A tyrosine on a short helix marks this site on the FKBP-type PPIase domain of Chlorobaculum parvum trigger factor. Our binder is an antibody Fv. Every structure and outcome here is computed, and none is measured.

Target: GDTLIGDVTKLDADGNAVENGKNENHHFNLEYLPADNPFRMALEGRKAGDSVEVNVEPKEEGGEAIRYRVDVKEVKRLELP

Starting antibody: VH: QVQLQESGPGLVKPSETLSLTCTVSGFSVSNYILHWVRQAPGKGLEWLGVIEPKERTHYNTPFTSRLTISVDTSKNQFSLKLSSVTAADTAVYYCARFDGTYFGHWGQGTLVTVSS VL: EIVLTQSPDFQSVTPKEKVTITCRASQSVLFLLHWYQQKPDQSPKLLIKHAIYLDSGIPSRFSGSGSGTDFTLTINSLEAEDAATYYCQQVGEYPLTFGQGTKLEIK

Modelled complex:
């Protein structure tokens, strides 16, 4: 499984960054994410330099999704013994 | 209506295998991410493991050698087997379903006591 | 493995007080953190999903805040029925983990 490192920015409804909504250098261990995890679904196969929007499922049917942008900085292979 | 119900023996002898079944209704086991969680008396919640669609499993680190989670789609059930049990495995065992990424539906729990 | 550390482990509280429970993650889980309430002899009940959103039917006195590594559950005006144990849970990666729990009792 790969480790993807990127900056994660929470977005408002207009697509603008939310104040204090940025998490820099977040490590995604893709193979360890649940199958329906929105970050796993959006980030598999991405490479450094990609900018990807991720929508987390709404909290209830018809609700607003939580929106993120991931700016991919690095993709590393994580190998376990 | 979505329901999950644990069943199995309430008493298991040390060194034997604890075996539980979760019978579900209102959804198909093949379409959801399904989990086992336990809680020792007076203690906190402990995630045991998961079975995902296409039967991918992940187990919590202490259980990787002893735990098997499986699904039986024809009976709309999924199961837990925990081998080589000790008194430390005495707990209430819950089955639970992800609704997205959170546990929106839980079984009522079943107490399993490991005692000689 | 992501460790979630809750504070306090236990708090004896008076009705109408504001109660704050914290959950600190050993590494960022973004907003992929949920809060559950568990009363004695009952299954856990979802309170707050994705750190900040109340589940349907949960009273507005409950609120959640935080992202990344530091999260807070607040009960703005405690009611007697809120005596329970509260757990945070991360779903950012397997293995899924819970905090150790915070037990609230009524004074």
């Amino acid at each position: 499984g790969d480790t993807l490192i990127g900056d994660v920015t929470k977005l408002d409804a207009d697509g603008n960054a939310v104040e204090n909504g940025k998490n820099e250098n977040h490590h995604f261990n893709l193979e360890y994410l649940p199958a329906d995890n929105p970050f796993r679904m959006a980030l598999e196969g991405r490479k450094a330099g990609d900018s990807v929007e991720v929508n987390v499922e709404p909290k209830e049917e018809g609700g607003e999704a939580i929106r993120y942008r991931v700016d991919v900085k690095e993709v590393k292979r994580l190998e376990l013994p | 209506q979505v329901q999950l119900q644990e069943s199995g023996p309430g008493l298991v002898k040390p060194s034997e295998t604890l075996s539980l079944t979760c019978t579900v209704s209102g959804f198909s086991v093949s379409n959801y991410i399904l989990h086992w969680v336990r809680q020792a008396p007076g203690k906190g919640l402990e995630w045991l493991g998961v079975i995902e669609p296409k039967e991918r499993t992940h187990y919590n680190t202490p259980f990787t050698s002893r735990l098997t989670i499986s699904v039986d789609t024809s009976k709309n059930q999924f199961s837990l087997k925990l081998s080589s049990v000790t008194a430390a495995d005495t707990a209430v065992y819950y089955c639970a379903r992800f609704d997205g990424t959170y546990f929106g539906h839980w079984g009522q729990g079943t107490l399993v006591t490991v005692s000689s | 493995e992501i460790v979630l550390t809750q504070s306090p482990d236990f708090q004896s509280v008076t009705p109408k007080e504001k109660v704050t429970i914290t959950c600190r993650a050993s590494q960022s889980v973004l907003f992929l953190l949920h809060w559950y309430q568990q009363k004695p002899d009952q299954s856990p009940k979802l309170l707050i999903k994705h750190a900040i959103y109340l589940d349907s039917g949960i009273p507005s006195r409950f609120s959640g805040s935080g992202s990344g590594t530091d999260f807070t559950l607040t009960i703005n005006s405690l009611e007697a029925e809120d005596a329970a144990t509260y757990y945070c849970q991360q779903v950012g990666e397997y293995p899924l983990t819970f905090g150790q729990g915070t037990k609230l009792e009524i004074k």

H: and L: mark the antibody's heavy and light chains, and unprefixed residues are the target's. Numbering is sequential along each chain. Each variant is made from, and compared with, the best design so far, our baseline.

Q: What is the expected binding outcome of L:F31P?

A: Probably unchanged binding, so the baseline stays. In CDR-L1, L:Phe31 lies against Lys10 and Tyr68. Proline keeps Tyr68 and exchanges Lys10 for Val56 and Ile66, apparently an even trade.

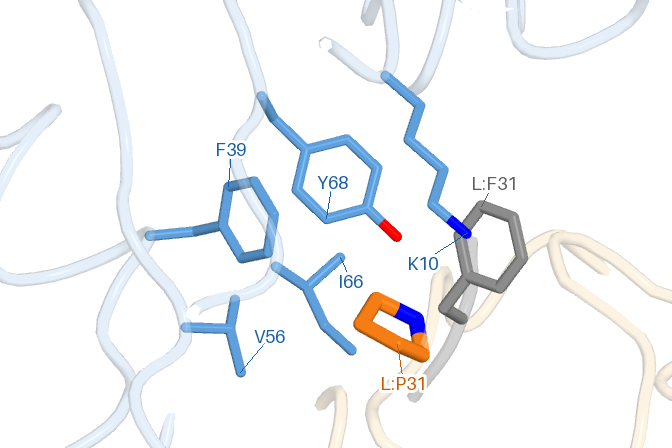
L:F31P, with the old side chain gray, the new one orange, and target residues Lys10, Phe39, Val56, Ile66 and Tyr68 blue. In every panel, a dashed line is a polar contact in that particular model; the text counts only contacts that most of the models share.

Q: Does L:L54D make the binder less sticky?

A: No, it is predicted to be about equally sticky, and is not kept. In CDR-L2, L:Leu54 has no steady partner and aspartate only grazes Glu61, so the new charge probably matters little.

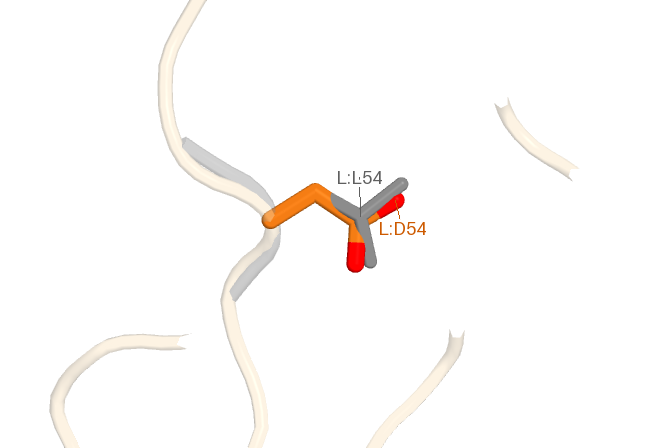
L:L54D, with the old binder overlaid on the new pose and no target residue near enough to draw.

Q: How does L:Y94W affect complex formation?

A: Formation is predicted to be strongly disfavoured. In CDR-L3, L:Tyr94 rests against Tyr32, Leu33 and Pro34 and shares a backbone hydrogen bond with Tyr32. With tryptophan, the antibody cannot be placed reliably. Perhaps the larger ring does not fit.

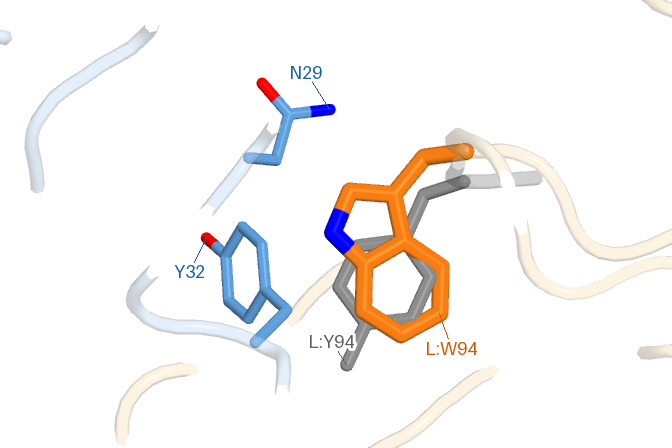
L:Y94W near Asn29 and Tyr32, with the old binder overlaid on the new pose.

Q: Would you expect H:I33R to destabilise the complex?

A: Yes, severely, by prediction. In CDR-H1, H:Ile33 leans on Asp36. Arginine might seem a natural partner for that acid, yet no dependable binding arrangement emerges, possibly because it is too long.

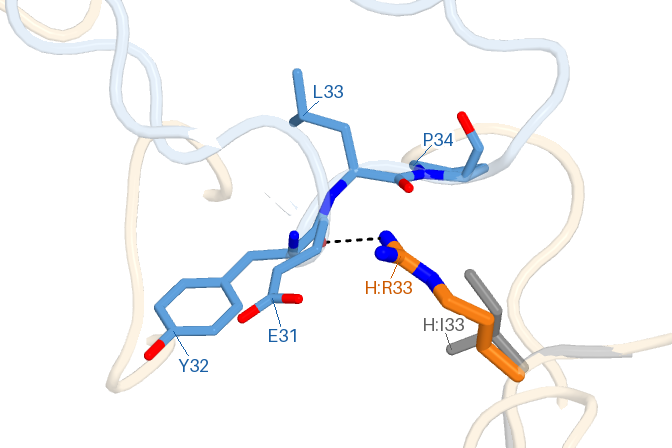
H:I33R near Glu31, Tyr32, Leu33 and Pro34, with the old binder overlaid on the new pose.

Q: Does the H:I33V variant lose affinity?

A: No, predicted affinity is preserved, and the baseline stands. Valine barely reaches Asp36, but it is compact and branched like isoleucine, which may explain why it is tolerated.

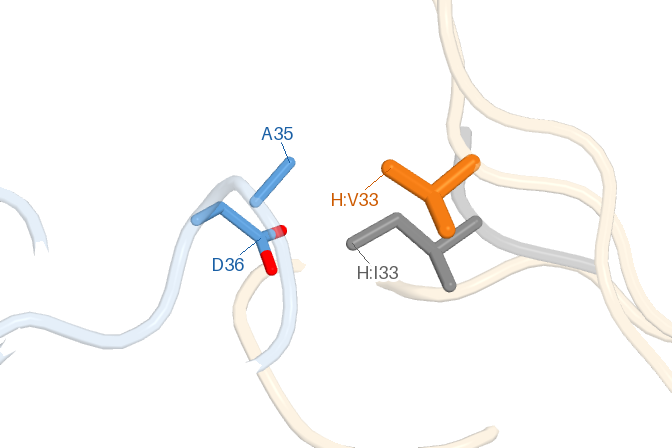
H:I33V beside Ala35 and Asp36.

Q: What is the expected binding outcome of L:G92F?

A: Greatly improved binding is predicted, and this becomes the baseline. Glycine in CDR-L3 only brushes Leu33. Phenylalanine nestles against His26, Phe28 and Leu33, and its backbone hydrogen-bonds to Asn37. The ring probably covers a largely nonpolar patch that glycine leaves bare.

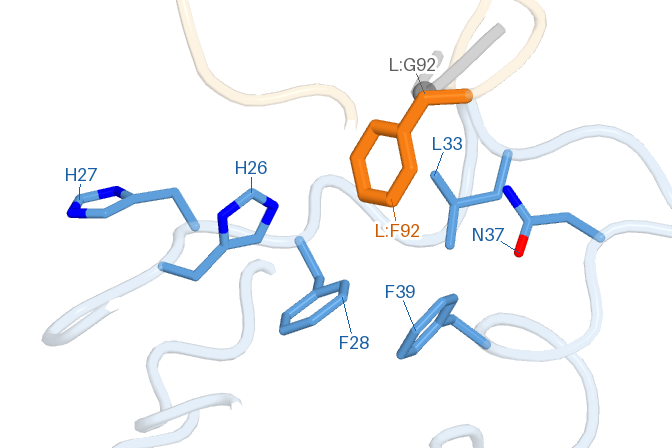
L:G92F among His26, Phe28, Leu33, Asn37 and Phe39.

Q: On this baseline, does L:F31P make the binder less sticky?

A: No, it is predicted to be stickier, and we carry it forward. Proline keeps Ile66 and Tyr68 and adds Val56, giving up Lys10 and a backbone hydrogen bond to Tyr68. Its partners match those in the earlier proline variant, so they do not explain the gain. Its value apparently depends on L:Phe92.

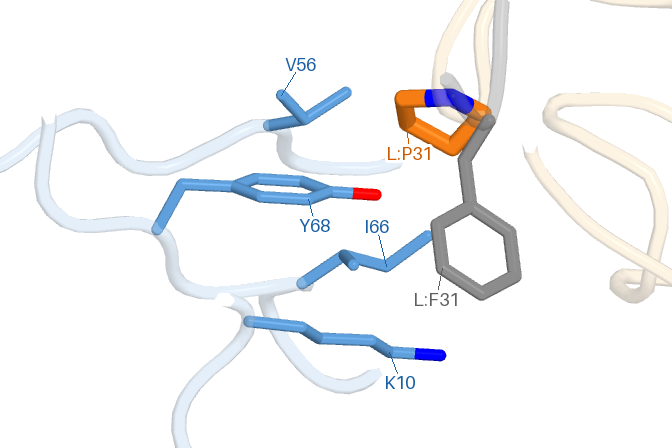
L:F31P beside Lys10, Val56, Ile66 and Tyr68.

Q: How does H:R56E affect complex formation?

A: The prediction is that formation is probably disfavoured. In CDR-H2, H:Arg56 hydrogen-bonds to the backbone of Glu31 and Leu33, despite the like charge of nearby Arg40. Glutamate forms a salt bridge with Arg40 but cannot donate those hydrogen bonds, which may be worth more.

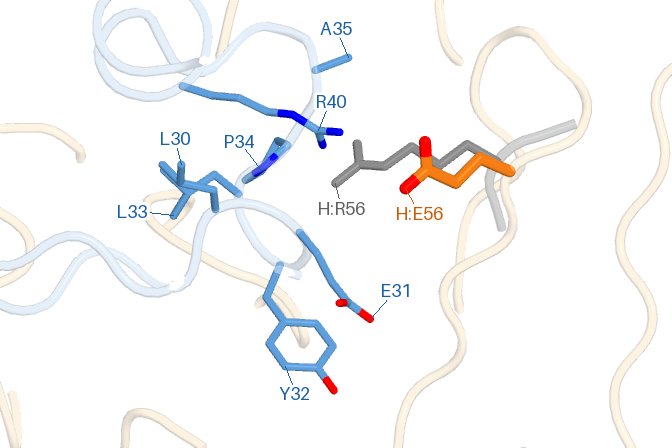
H:R56E near Glu31, Tyr32, Leu33 and Arg40.

Q: Would you expect L:F92L to destabilise the complex?

A: Yes, the modelled complex is much less stable. Leucine retains Leu33 and the backbone bond to Asn37 but loses His26, Phe28 and Phe39. These aromatic neighbours seem to need the reach and flat face of a ring.

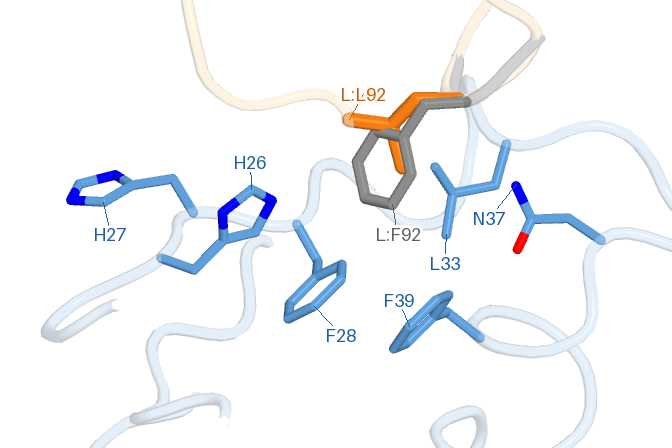
L:F92L among His26, Phe28, Leu33, Asn37 and Phe39.

Q: Does the L:Y53F variant lose affinity?

A: No, computed affinity holds, and the baseline keeps tyrosine. Either ring in CDR-L2 lies against Pro58 and Ile66. Removing the hydroxyl costs a hydrogen bond to the Glu64 backbone, which appears dispensable.

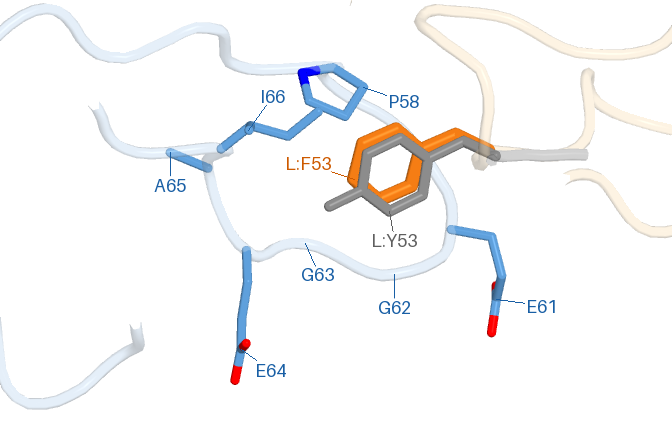
L:Y53F beside Pro58, Glu64 and Ile66.

Q: What is the expected binding outcome of L:Y94L?

A: Sharply diminished binding is predicted. Tyrosine's fit against Tyr32, Leu33 and Pro34 gives way to an uncertain placement of the antibody. A smaller hydrophobic side chain is apparently not enough.

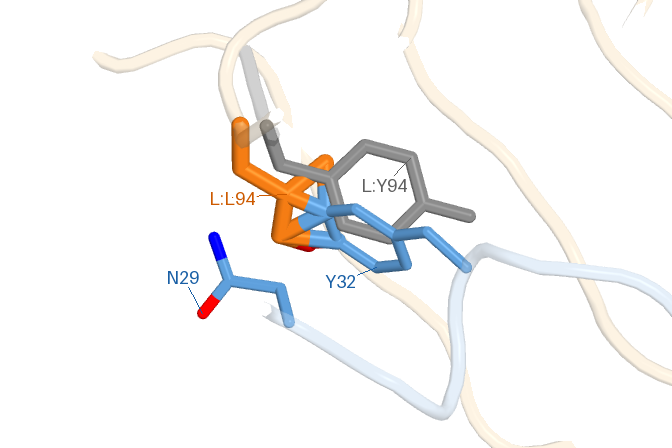
L:Y94L near Asn29 and Tyr32, with the old binder overlaid on the new pose.

Q: Does L:L96F make the binder less sticky?

A: Yes, it is predicted to be less sticky. In CDR-L3, leucine skims Pro34, whereas phenylalanine presses against it. Meanwhile L:Tyr94 loses its packing with Tyr32, and H:Thr101 with Asp36, so the added bulk may displace other contacts.

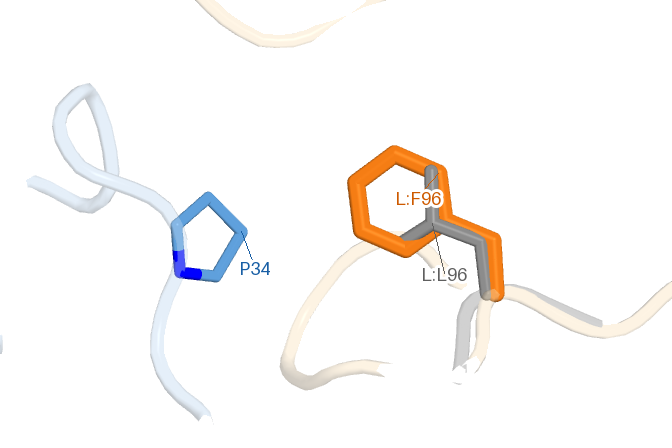
L:L96F beside Pro34.

Q: How does H:D99Y affect complex formation?

A: Formation is predicted to be slightly disfavoured. In CDR-H3, H:Asp99 has no lasting target contact, while tyrosine reaches Lys59. Losses elsewhere, including the hydrogen bond from H:Arg56 to Glu31, may outweigh that gain.

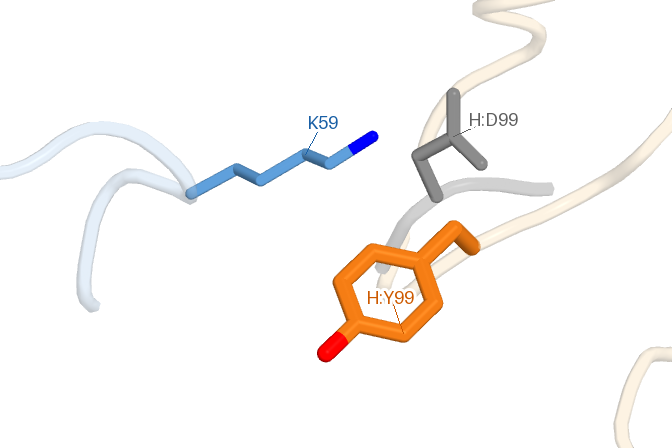
H:D99Y beside Lys59.

Q: Would you expect L:E93R to destabilise the complex?

A: No, predicted stability stays about the same, and the baseline is unchanged. Both side chains in CDR-L3 only brush Tyr32, Leu33 and Pro34, and glutamate also grazes Asn29. Such light contact probably explains why reversing the charge matters so little.

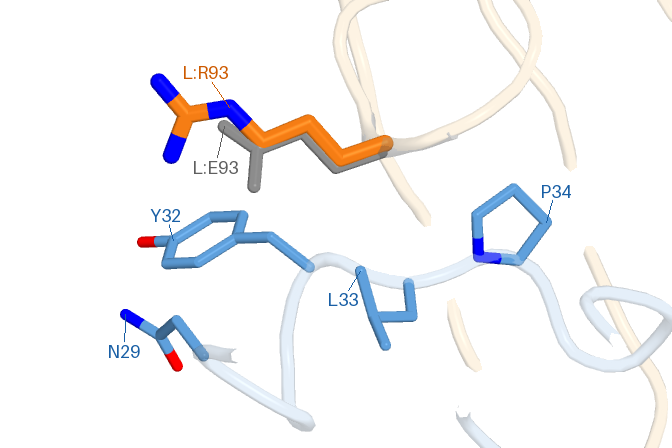
L:E93R near Asn29, Tyr32, Leu33 and Pro34.

Q: Does the L:Y94I variant lose affinity?

A: Yes, a large loss is predicted, with no trustworthy model of the complex. Isoleucine, leucine and tryptophan all have the backbone groups to bond with Tyr32, so tyrosine's particular side chain probably holds this contact in place.

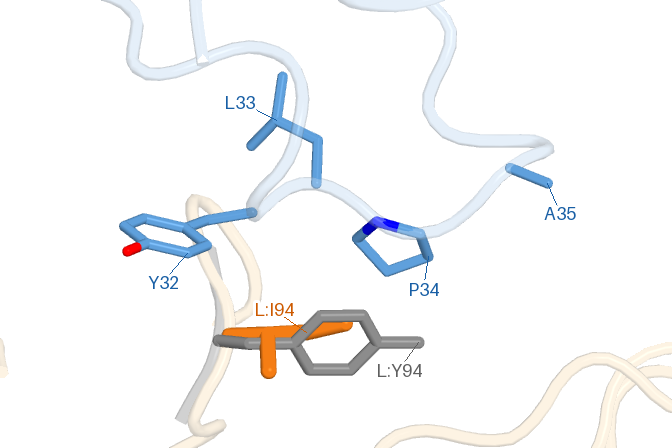
L:Y94I near Tyr32, Leu33, Pro34 and Ala35, with the old binder overlaid on the new pose.

Q: What is the expected binding outcome of H:D99E?

A: Probably unchanged binding, so aspartate stays. Glutamate carries the same charge a little farther and just reaches Lys59, seemingly too lightly to matter.

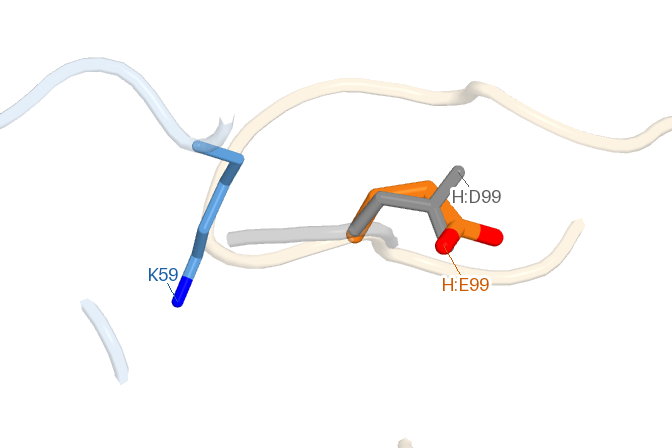
H:D99E beside Lys59.

Q: Does H:F98T make the binder less sticky?

A: No, it is predicted to be slightly stickier, and becomes the baseline. In CDR-H3, phenylalanine makes only glancing contact with Pro34 and Asp36. Threonine hydrogen-bonds to Asp36, and H:Ile33 gains contact with Ala35. A small hydroxyl donor plausibly suits the carboxylate better than a loosely held ring.

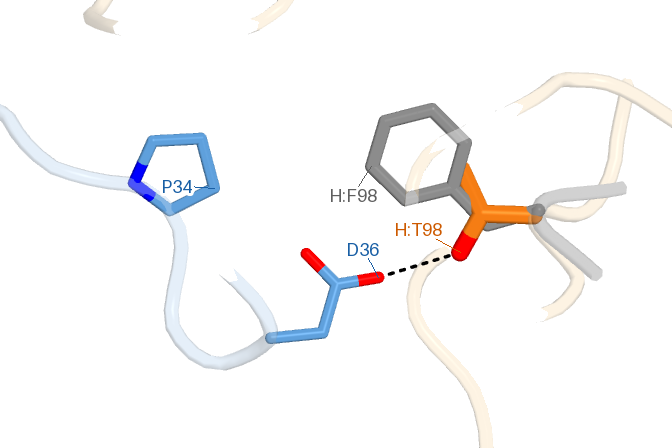
H:F98T beside Pro34 and Asp36.

Q: On this baseline, how does H:I33V affect complex formation?

A: It is predicted to leave formation essentially unaffected, so isoleucine stays. Valine keeps Asp36 and lets go of Ala35, again suggesting that the extra carbon contributes little.

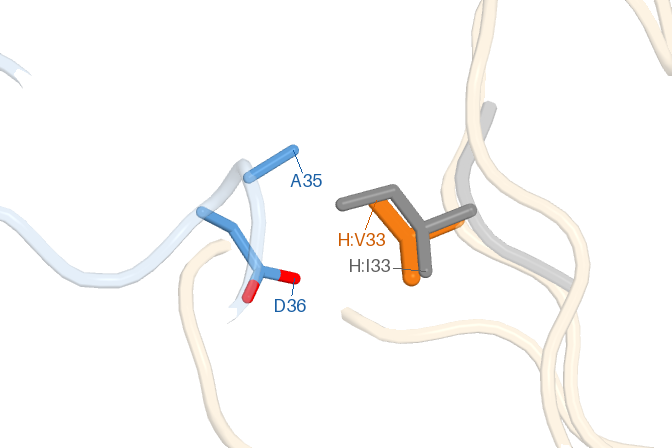
H:I33V beside Ala35 and Asp36.

The best design overall carries the substitutions L:G92F, L:F31P and H:F98T, and is predicted to bind far better than the start.

Its sequence: VH: QVQLQESGPGLVKPSETLSLTCTVSGFSVSNYILHWVRQAPGKGLEWLGVIEPKERTHYNTPFTSRLTISVDTSKNQFSLKLSSVTAADTAVYYCARTDGTYFGHWGQGTLVTVSS VL: EIVLTQSPDFQSVTPKEKVTITCRASQSVLPLLHWYQQKPDQSPKLLIKHAIYLDSGIPSRFSGSGSGTDFTLTINSLEAEDAATYYCQQVFEYPLTFGQGTKLEIK

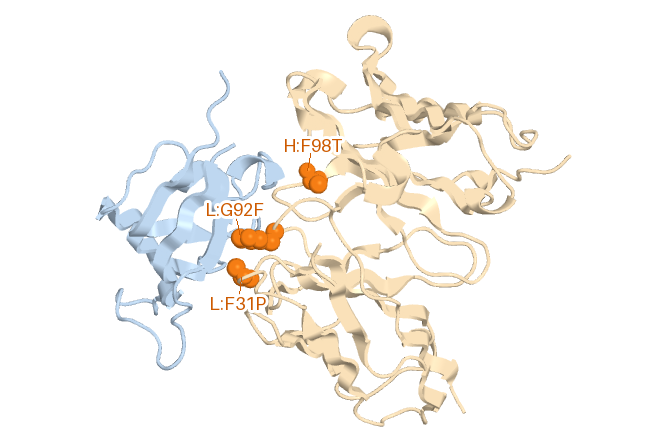
The final complex, with the target pale blue, the binder pale orange and side chains that differ from the start as orange spheres.

So what does this target want? Above all, the predictions favour aromatic side chains at two CDR-L3 positions: L:Phe92 against His26, Phe28, Leu33 and Phe39, and L:Tyr94 along Tyr32, Leu33 and Pro34. With L:Phe92 present, they also favour compact L:Pro31 against Val56, Ile66 and Tyr68.

On the heavy chain, they lean towards hydrogen-bond donors: slightly for H:Thr98 at Asp36, and probably for H:Arg56 at the backbone of Glu31 and Leu33. H:Ile33 can equally be valine. There is also latitude at L:Leu54 and L:Glu93, and L:Tyr53 can spare its hydroxyl.

The predictions argue most strongly against replacing L:Tyr94, trading L:Phe92 for leucine or putting arginine in place of H:Ile33. They also disfavour phenylalanine for L:Leu96 and, mildly, tyrosine for H:Asp99, where a new local contact comes with losses elsewhere.